# Fitting a nanobody to the sheet of a heavy-metal-associated domain

An exposed β-sheet surface poses an awkward chemical problem: polar side chains and backbone groups are already well served by water, and a binder must compensate for whatever it dehydrates. The site here was such a surface, with its neighboring loops and helix end, on a heavy-metal-associated domain-containing protein from Candidatus Scalindua sp. All structures and binding effects were computed, not measured.

Target sequence: MLKQKNITVEITGMSCASCAQKIESAIGNAEGVSESIVNFATRKATVTGSVSAEEIHKIIEDLSYSVVKDEALAVSEESSSPS

Starting nanobody: QVQLVESGGGLVQPGGSLRLSCAASGITIIGNSVGWYRQAPGKQRELVARSLRNGNTKYADSVKGRFTISRDNDKSTVYLQMNSLKPEDTAVYYCNIIWFDPDYDDLTNSWGQGTQVTVSS

The predicted pose of the binder on its target:
Amino acid sequence: MLKQKNITVEITGMSCASCAQKIESAIGNAEGVSESIVNFATRKATVTGSVSAEEIHKIIEDLSYSVVKDEALAVSEESSSPS
Amino acid sequence: QVQLVESGGGLVQPGGSLRLSCAASGITIIGNSVGWYRQAPGKQRELVARSLRNGNTKYADSVKGRFTISRDNDKSTVYLQMNSLKPEDTAVYYCNIIWFDPDYDDLTNSWGQGTQVTVSS
Repeated sequence: MLKQKNITVEITGMSCASCAQKIESAIGNAEGVSESIVNFATRKATVTGSVSAEEIHKIIEDLSYSVVKDEALAVSEESSSPS
Repeated sequence: QVQLVESGGGLVQPGGSLRLSCAASGITIIGNSVGWYRQAPGKQRELVARSLRNGNTKYADSVKGRFTISRDNDKSTVYLQMNSLKPEDTAVYYCNIIWFDPDYDDLTNSWGQGTQVTVSS
């Protein structure tokens, strides 16, 4: 799908590993998300899909966590097969 | 190095069943997102089923209730159980793993070579 993209956001307010799992599950349940990974150690959520960064921010904020806002929030297209 | 090998495709009559397998080497499937895509001639590759690392599963509307994705962690193998097959399910089916590459601090996709499924009487 040409609409698929990787979105990375930094999250503040996570105090435990179960917080990361809660956020990951909520993002993964949203329409348009193909995969989400929330890394507690790095405080980063990486999301692949056709979803917008604003939708991801809203999901995180609805759970009472905060997103680090930066105009350079990376939207990187990583479609690769080394073979 | 990550390699994915699909198997289990073939010719089946409408209403029949097939089970596809995807063996992963060079990486564990534990904690990684795995999925099945398909591509019919002259069409774009489309999602069929995905098992996310959080335990959630997602299916294309056209296959809901008929297809089931599953894993065998001990064998590093992903399965797609396909029941009630229809001619429109005819396609090359591809296995996909999305994994976090710490060298790039980002998600990486790996793909298999595909296995042909043909549903025809």

Numbering is sequential along each chain, not by an antibody scheme. Each step made substitutions in the best nanobody so far, called the reference, and was compared with it.

## Step 1: L52Q

L52Q in CDR2 was predicted to strengthen binding and gave the new reference. The starting nanobody had no reliable placement on the target, whereas Q52 hydrogen-bonded to the backbone of target G28 and S34. Glutamine's amide can pair with exposed peptide groups as leucine cannot, which probably helped locate the loop.

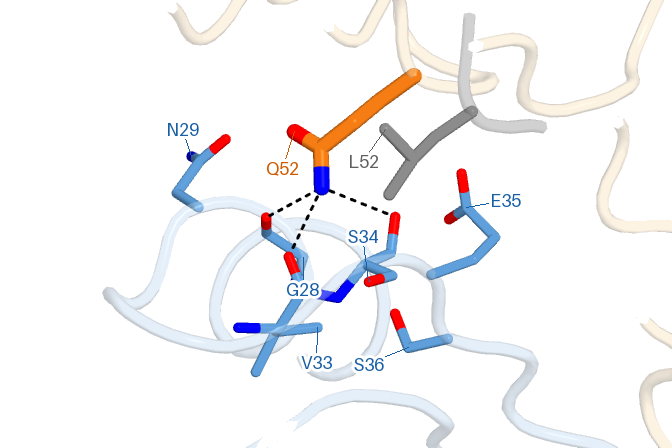
L52Q near target G28 and S34, with the old side chain gray, the new one orange and target residues blue. In every panel, a dashed line is a polar contact in that particular model; the discussion ignores those that don't recur across predictions.

## Step 2: D105N

D105N in CDR3 was predicted to be neutral and was not kept. Aspartate had only grazed target T46, and asparagine merely brushed target N39, T42 and T46. Binder R53 gained a salt bridge with target E35, without evident net benefit.

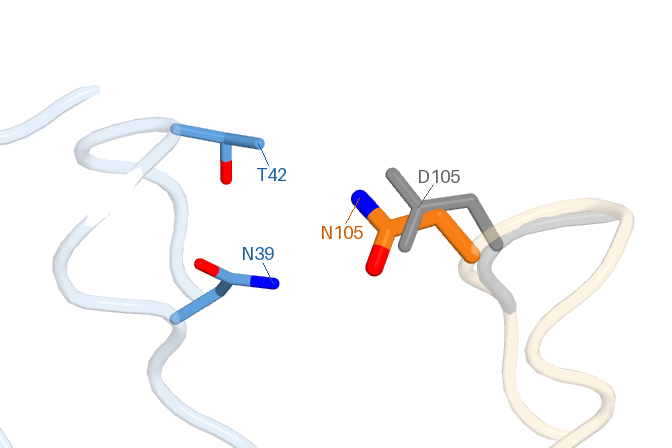
D105N beside target N39 and T42.

## Step 3: R50Y, I98V, F100H, L107V

The variant with R50Y, I98V, F100H and L107V ranked far lower and could not be placed reliably. In the reference, R50 rested on target S34, I98 on target S34, E35 and T48, and F100 on target I37. L107 covered target E35, I37 and T46 through T48. Smaller or more polar CDR3 side chains may have thinned this packing, but no substitution was isolated.

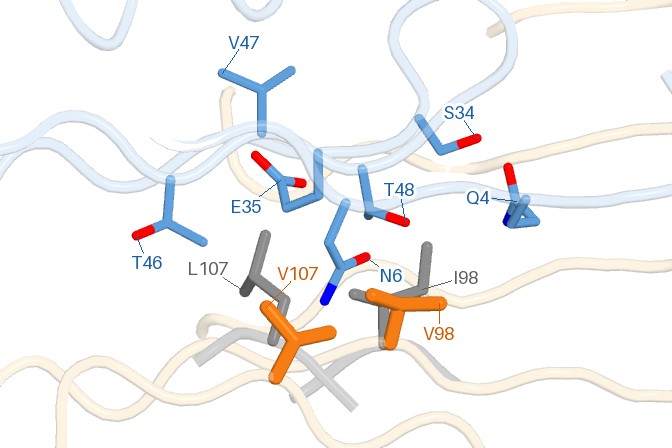
L107V and I98V overlaid on the reference pose, near target E35, T46 and T48.

## Step 4: S33V, I98R

S33V with I98R was computed to be strongly unfavorable, leaving no dependable binding mode. Both original residues had touched target E35. Arginine might seem a natural partner for that glutamate, but its length and charge may have fitted poorly where isoleucine packed. Losing the CDR1 serine's hydroxyl could also have mattered.

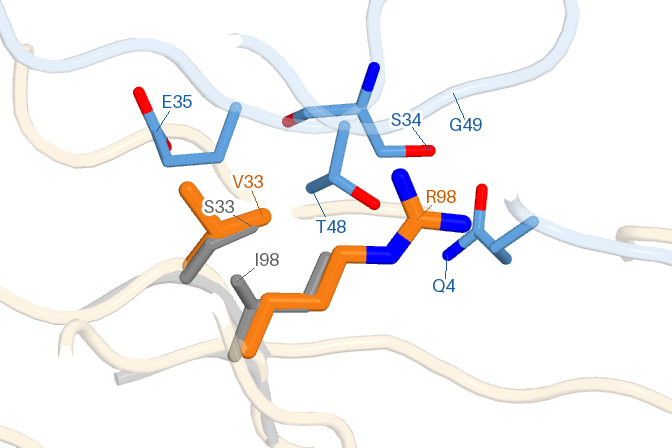
I98R and S33V on the reference pose, beside target S34, E35 and T48.

## Step 5: S33A, R53L, K58R, D105E

Predicted affinity decreased sharply with S33A, R53L, K58R and D105E, and the pose became uncertain. R53 had lain against target E35 and I37, bonding through its own backbone to E35 and also to the backbone of target S36. K58 had hydrogen-bonded to the target backbone at A30 and V33. Disturbing this CDR2 network was one possible cause.

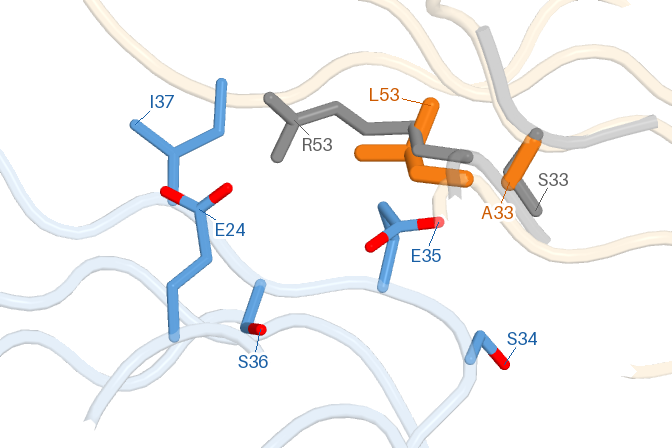
R53L and S33A on the reference pose, near target E35, S36 and I37.

## Step 6: R50P, Q52G, R53Y, L107G

R50P, Q52G, R53Y and L107G together were predicted to be highly deleterious, with no credible complex. The glycines removed both the amide introduced in step 1 and the leucine that covered the target's sheet. Proline may also have distorted the strand entering CDR2.

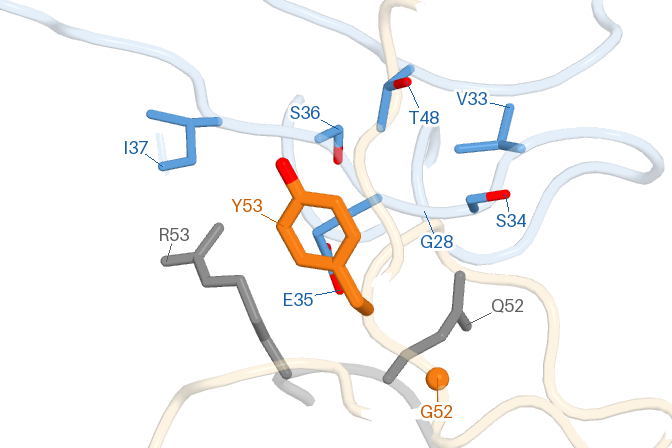
R53Y and Q52G overlaid on the reference pose, with target G28, S34, E35 and I37.

## Step 7: R50S, R53M, K58L, L107G

The combination of R50S, R53M, K58L and L107G ranked much lower and had no settled orientation. Leucine could not reproduce K58's hydrogen bonds to the target backbone, and glycine again stripped away L107's packing. Either loss could have contributed, as could replacing the arginines.

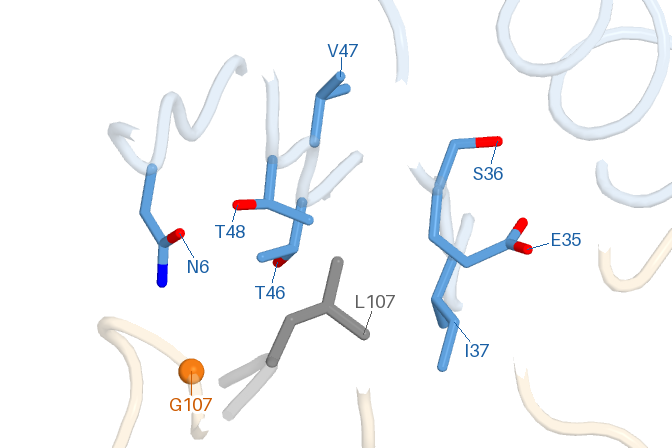
L107G on the reference pose, facing target E35, I37, T46 and T48.

## Step 8: R50D

R50D alone was predicted to weaken binding greatly, and the pose was no longer trustworthy. The arginine had packed against target S34. A short, negative side chain could have failed through reach, charge or both.

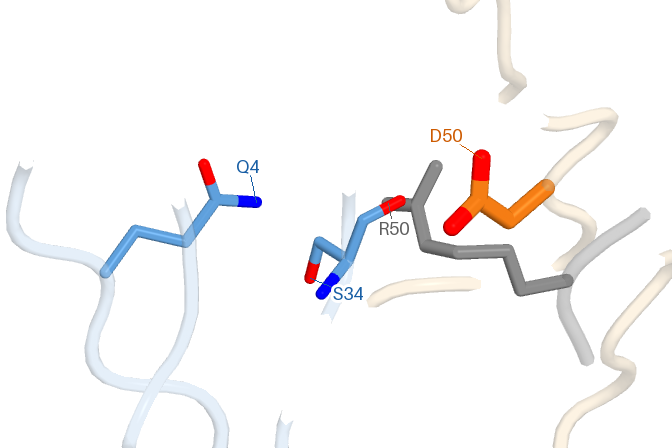
R50D near target Q4 and S34.

## Step 9: R50K

R50K was computed to be very unfavorable too, again without a reliable pose. Positive charge alone was therefore insufficient. Arginine's longer reach or flat guanidinium group may have been needed, although its modest contact with target S34 did not explain so large an effect.

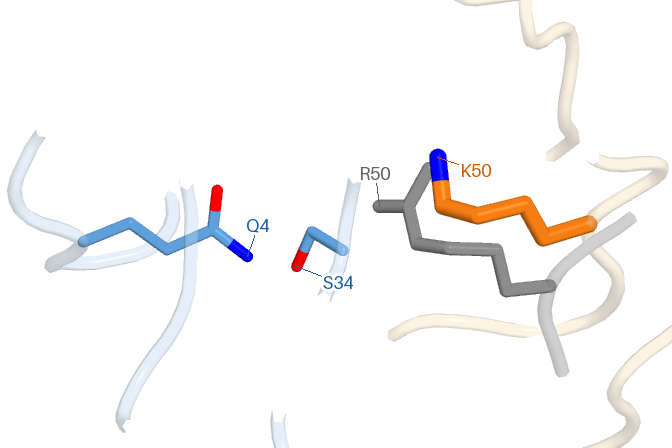
R50K near target Q4 and S34.

## Step 10: D106E, L107D

With D106E and L107D, predicted affinity decreased steeply and placement became doubtful. Both D106 and the backbone of L107 had hydrogen-bonded to target N6. Aspartate at 107 would put a charge against target I37 and V47 and near acidic E35, a plausible penalty, though not separable from D106E.

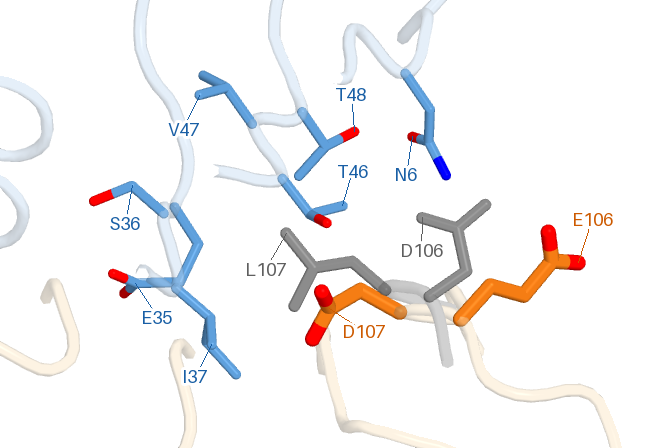
L107D and D106E on the reference pose, with target N6, E35, I37 and V47.

## Step 11: T28S, I30S, Q52L, F100D

T28S, I30S, Q52L and F100D jointly ranked far lower, with no convincing pose. Binder T28 and I30 had made no lasting target contact. The likelier causes were undoing step 1 and exchanging the ring on target I37 for a carboxylate.

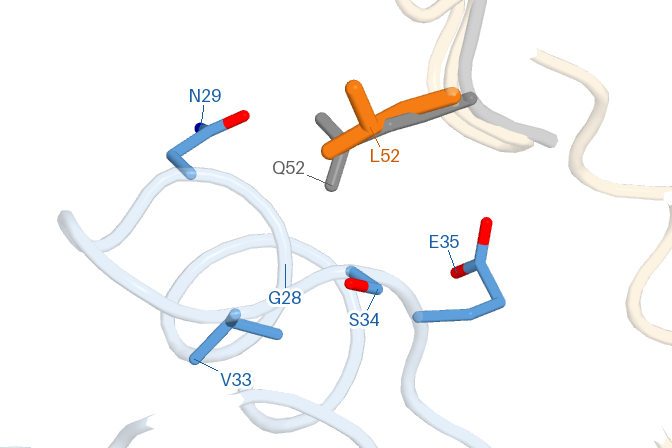
Q52L overlaid on the reference pose, beside target G28 and S34.

## Step 12: N54M, I98P, L107F, N109T

N54M, I98P, L107F and N109T were together predicted to be deleterious, and the interface could not be modelled dependably. N54 had lacked a steady partner, N109 had hydrogen-bonded to target Q4, and I98 and L107 had packed on the sheet. Proline may have disrupted the base of CDR3, but individual effects remained unresolved.

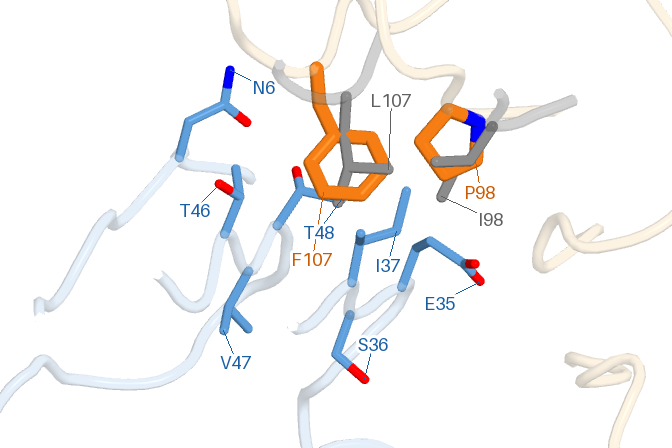
L107F and I98P with target E35, I37, T46 and T48.

## Step 13: Q52K

Q52K ranked about level with the reference, so glutamine stayed. Lysine hydrogen-bonded to the target backbone at G28 and V33 instead of G28 and S34, suggesting that a long donor was what this position needed. Meanwhile, binder N56 lost its bond to target N29, and binder K58 its bonds to target A30 and V33.

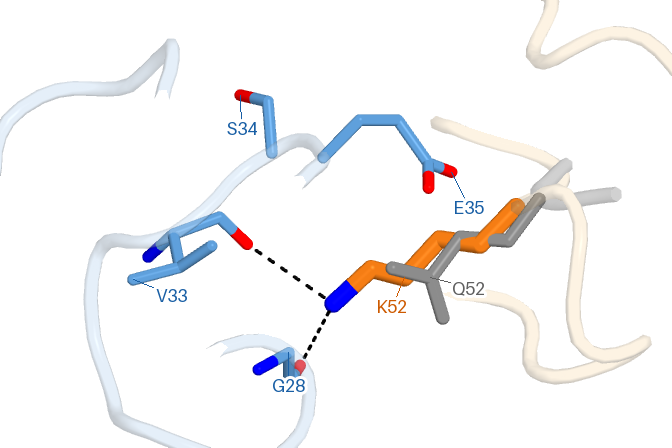
Q52K, with the earlier binder laid onto the new pose, near target G28, V33 and S34.

## Step 14: I98G, D106P

I98G with D106P was predicted to weaken binding and left the pose unresolved. It removed the side chain packed on target S34, E35 and T48, along with the aspartate bonded to target N6. Both substitutions may also have reshaped CDR3.

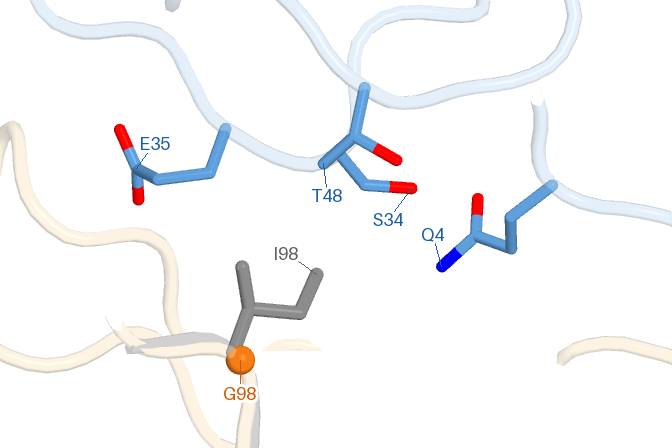
I98G on the reference pose, near target S34, E35 and T48.

## Step 15: N109D

N109D left predicted affinity essentially unchanged and was not adopted. Aspartate kept asparagine's hydrogen bond to target Q4, consistent with either residue acting as an acceptor.

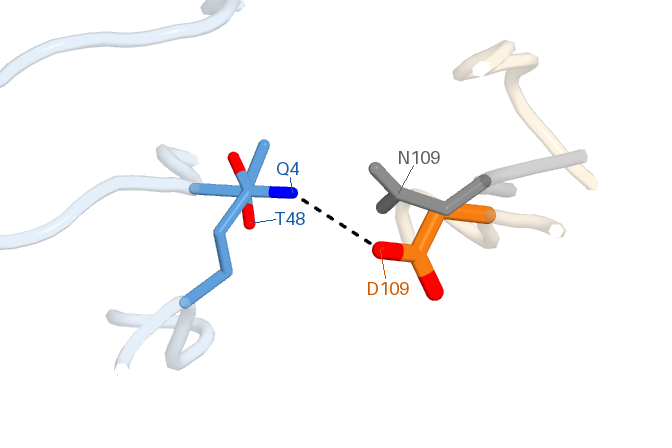
N109D beside target Q4 and T48.

## Step 16: D105F, L107F

D105F with L107F was computed to be strongly favorable, and both were carried forward. Where D105 had scarcely reached target T46, F105 spread over target I37, N39, K44, A45 and T46. F107 kept leucine's packing and its backbone bond to target N6, and added target S36.

The rings probably covered the sheet's exposed carbon atoms more fully. Position 105 changed most in its contacts, but neither substitution was tested alone. Elsewhere, binder Q52 gained packing and R53 a salt bridge with target E35, binder D106 settled against target N6, and binder I98 left target S34.

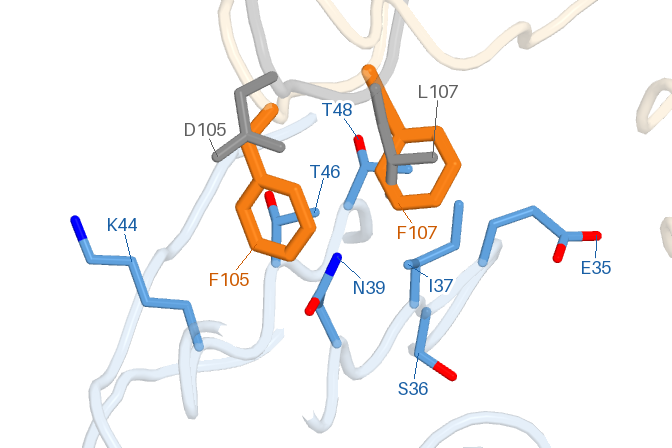
L107F and D105F with target S36, I37, N39, K44 and T46.

## Step 17: I30S, R53I, D106K, T108E

Predicted affinity increased with I30S, R53I, D106K and T108E, and all entered the reference. I53 kept the backbone bond and packing with target E35, but gave up the salt bridge and the contacts with target S36 and I37. K106 only skimmed target N6 and T46, to which aspartate had hydrogen-bonded. Binder positions 30 and 108 still made no steady contact.

Binder F105 extended onto target T8, while N109 lost its hydrogen bond to target Q4. These changes, mostly losses, did not readily explain the improvement.

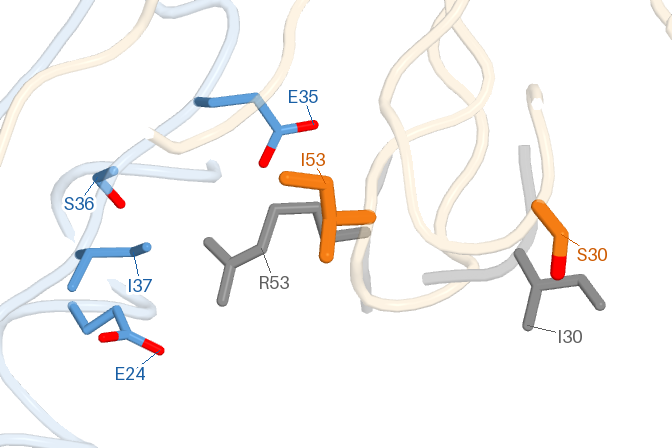
R53I and I30S with target E35, S36 and I37.

## Step 18: I98V, F105E, F107W, N109L

I98V, F105E, F107W and N109L were together predicted to weaken binding severely, leaving no reliable placement. Glutamate replaced a broadly packed ring with a charge, and tryptophan may have been too large at 107. I98 and N109 had both rested on target Q4, so their substitutions could also have contributed.

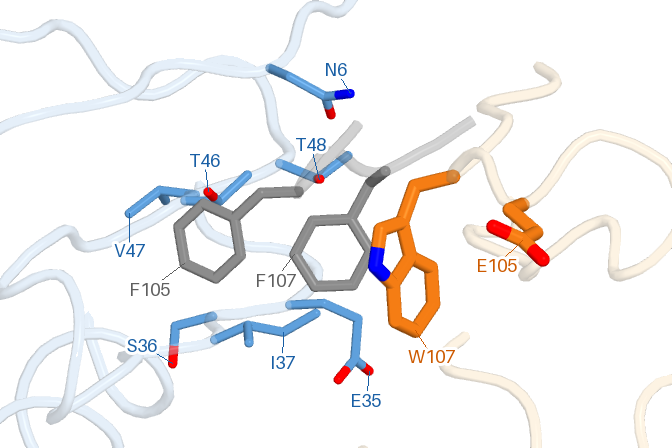
F107W and F105E with target N6, E35, I37 and T46.

## The resulting design and what the target wants

The step 17 design was the best overall and ranked far higher than the start. It carried I30S, L52Q, R53I, D105F, D106K, L107F and T108E.

Final nanobody: QVQLVESGGGLVQPGGSLRLSCAASGITISGNSVGWYRQAPGKQRELVARSQINGNTKYADSVKGRFTISRDNDKSTVYLQMNSLKPEDTAVYYCNIIWFDPDYFKFENSWGQGTQVTVSS

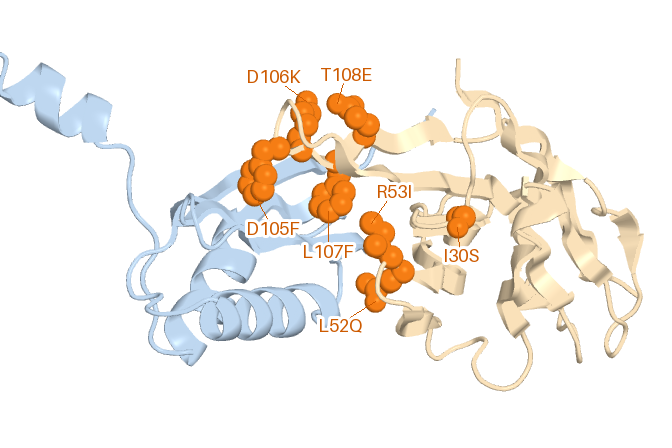
The whole final complex, with the target pale blue, the binder pale orange and side chains that differ from the start as orange spheres.

The predictions favored hydrophobic CDR3 side chains across the sheet. Binder F100, F105 and F107 converged on target I37 and T46, with binder I98 against target Q4 and T48. Beside them, the favored CDR2 offered long hydrogen-bond donors to the target backbone between G28 and S34: glutamine or lysine at binder position 52, supported by K58. Binder R50 lay on target S34, and binder S33 and I53 held target E35 without needing a salt bridge.

Framework residues, never varied, completed the modelled interface. Y37 hydrogen-bonded to target Q4 and S34, while R45 and W111 packed on target L2.

The clearest predicted liability was replacing R50, even with lysine. The predictions also disfavored leucine at 52 and, on evidence from combined substitutions only, changes at 98, polar residues at 100, and small or acidic residues at 107. Overall, they favored keeping the phenylalanine pair at 105 and 107 over the sheet and polar donors against the exposed backbone.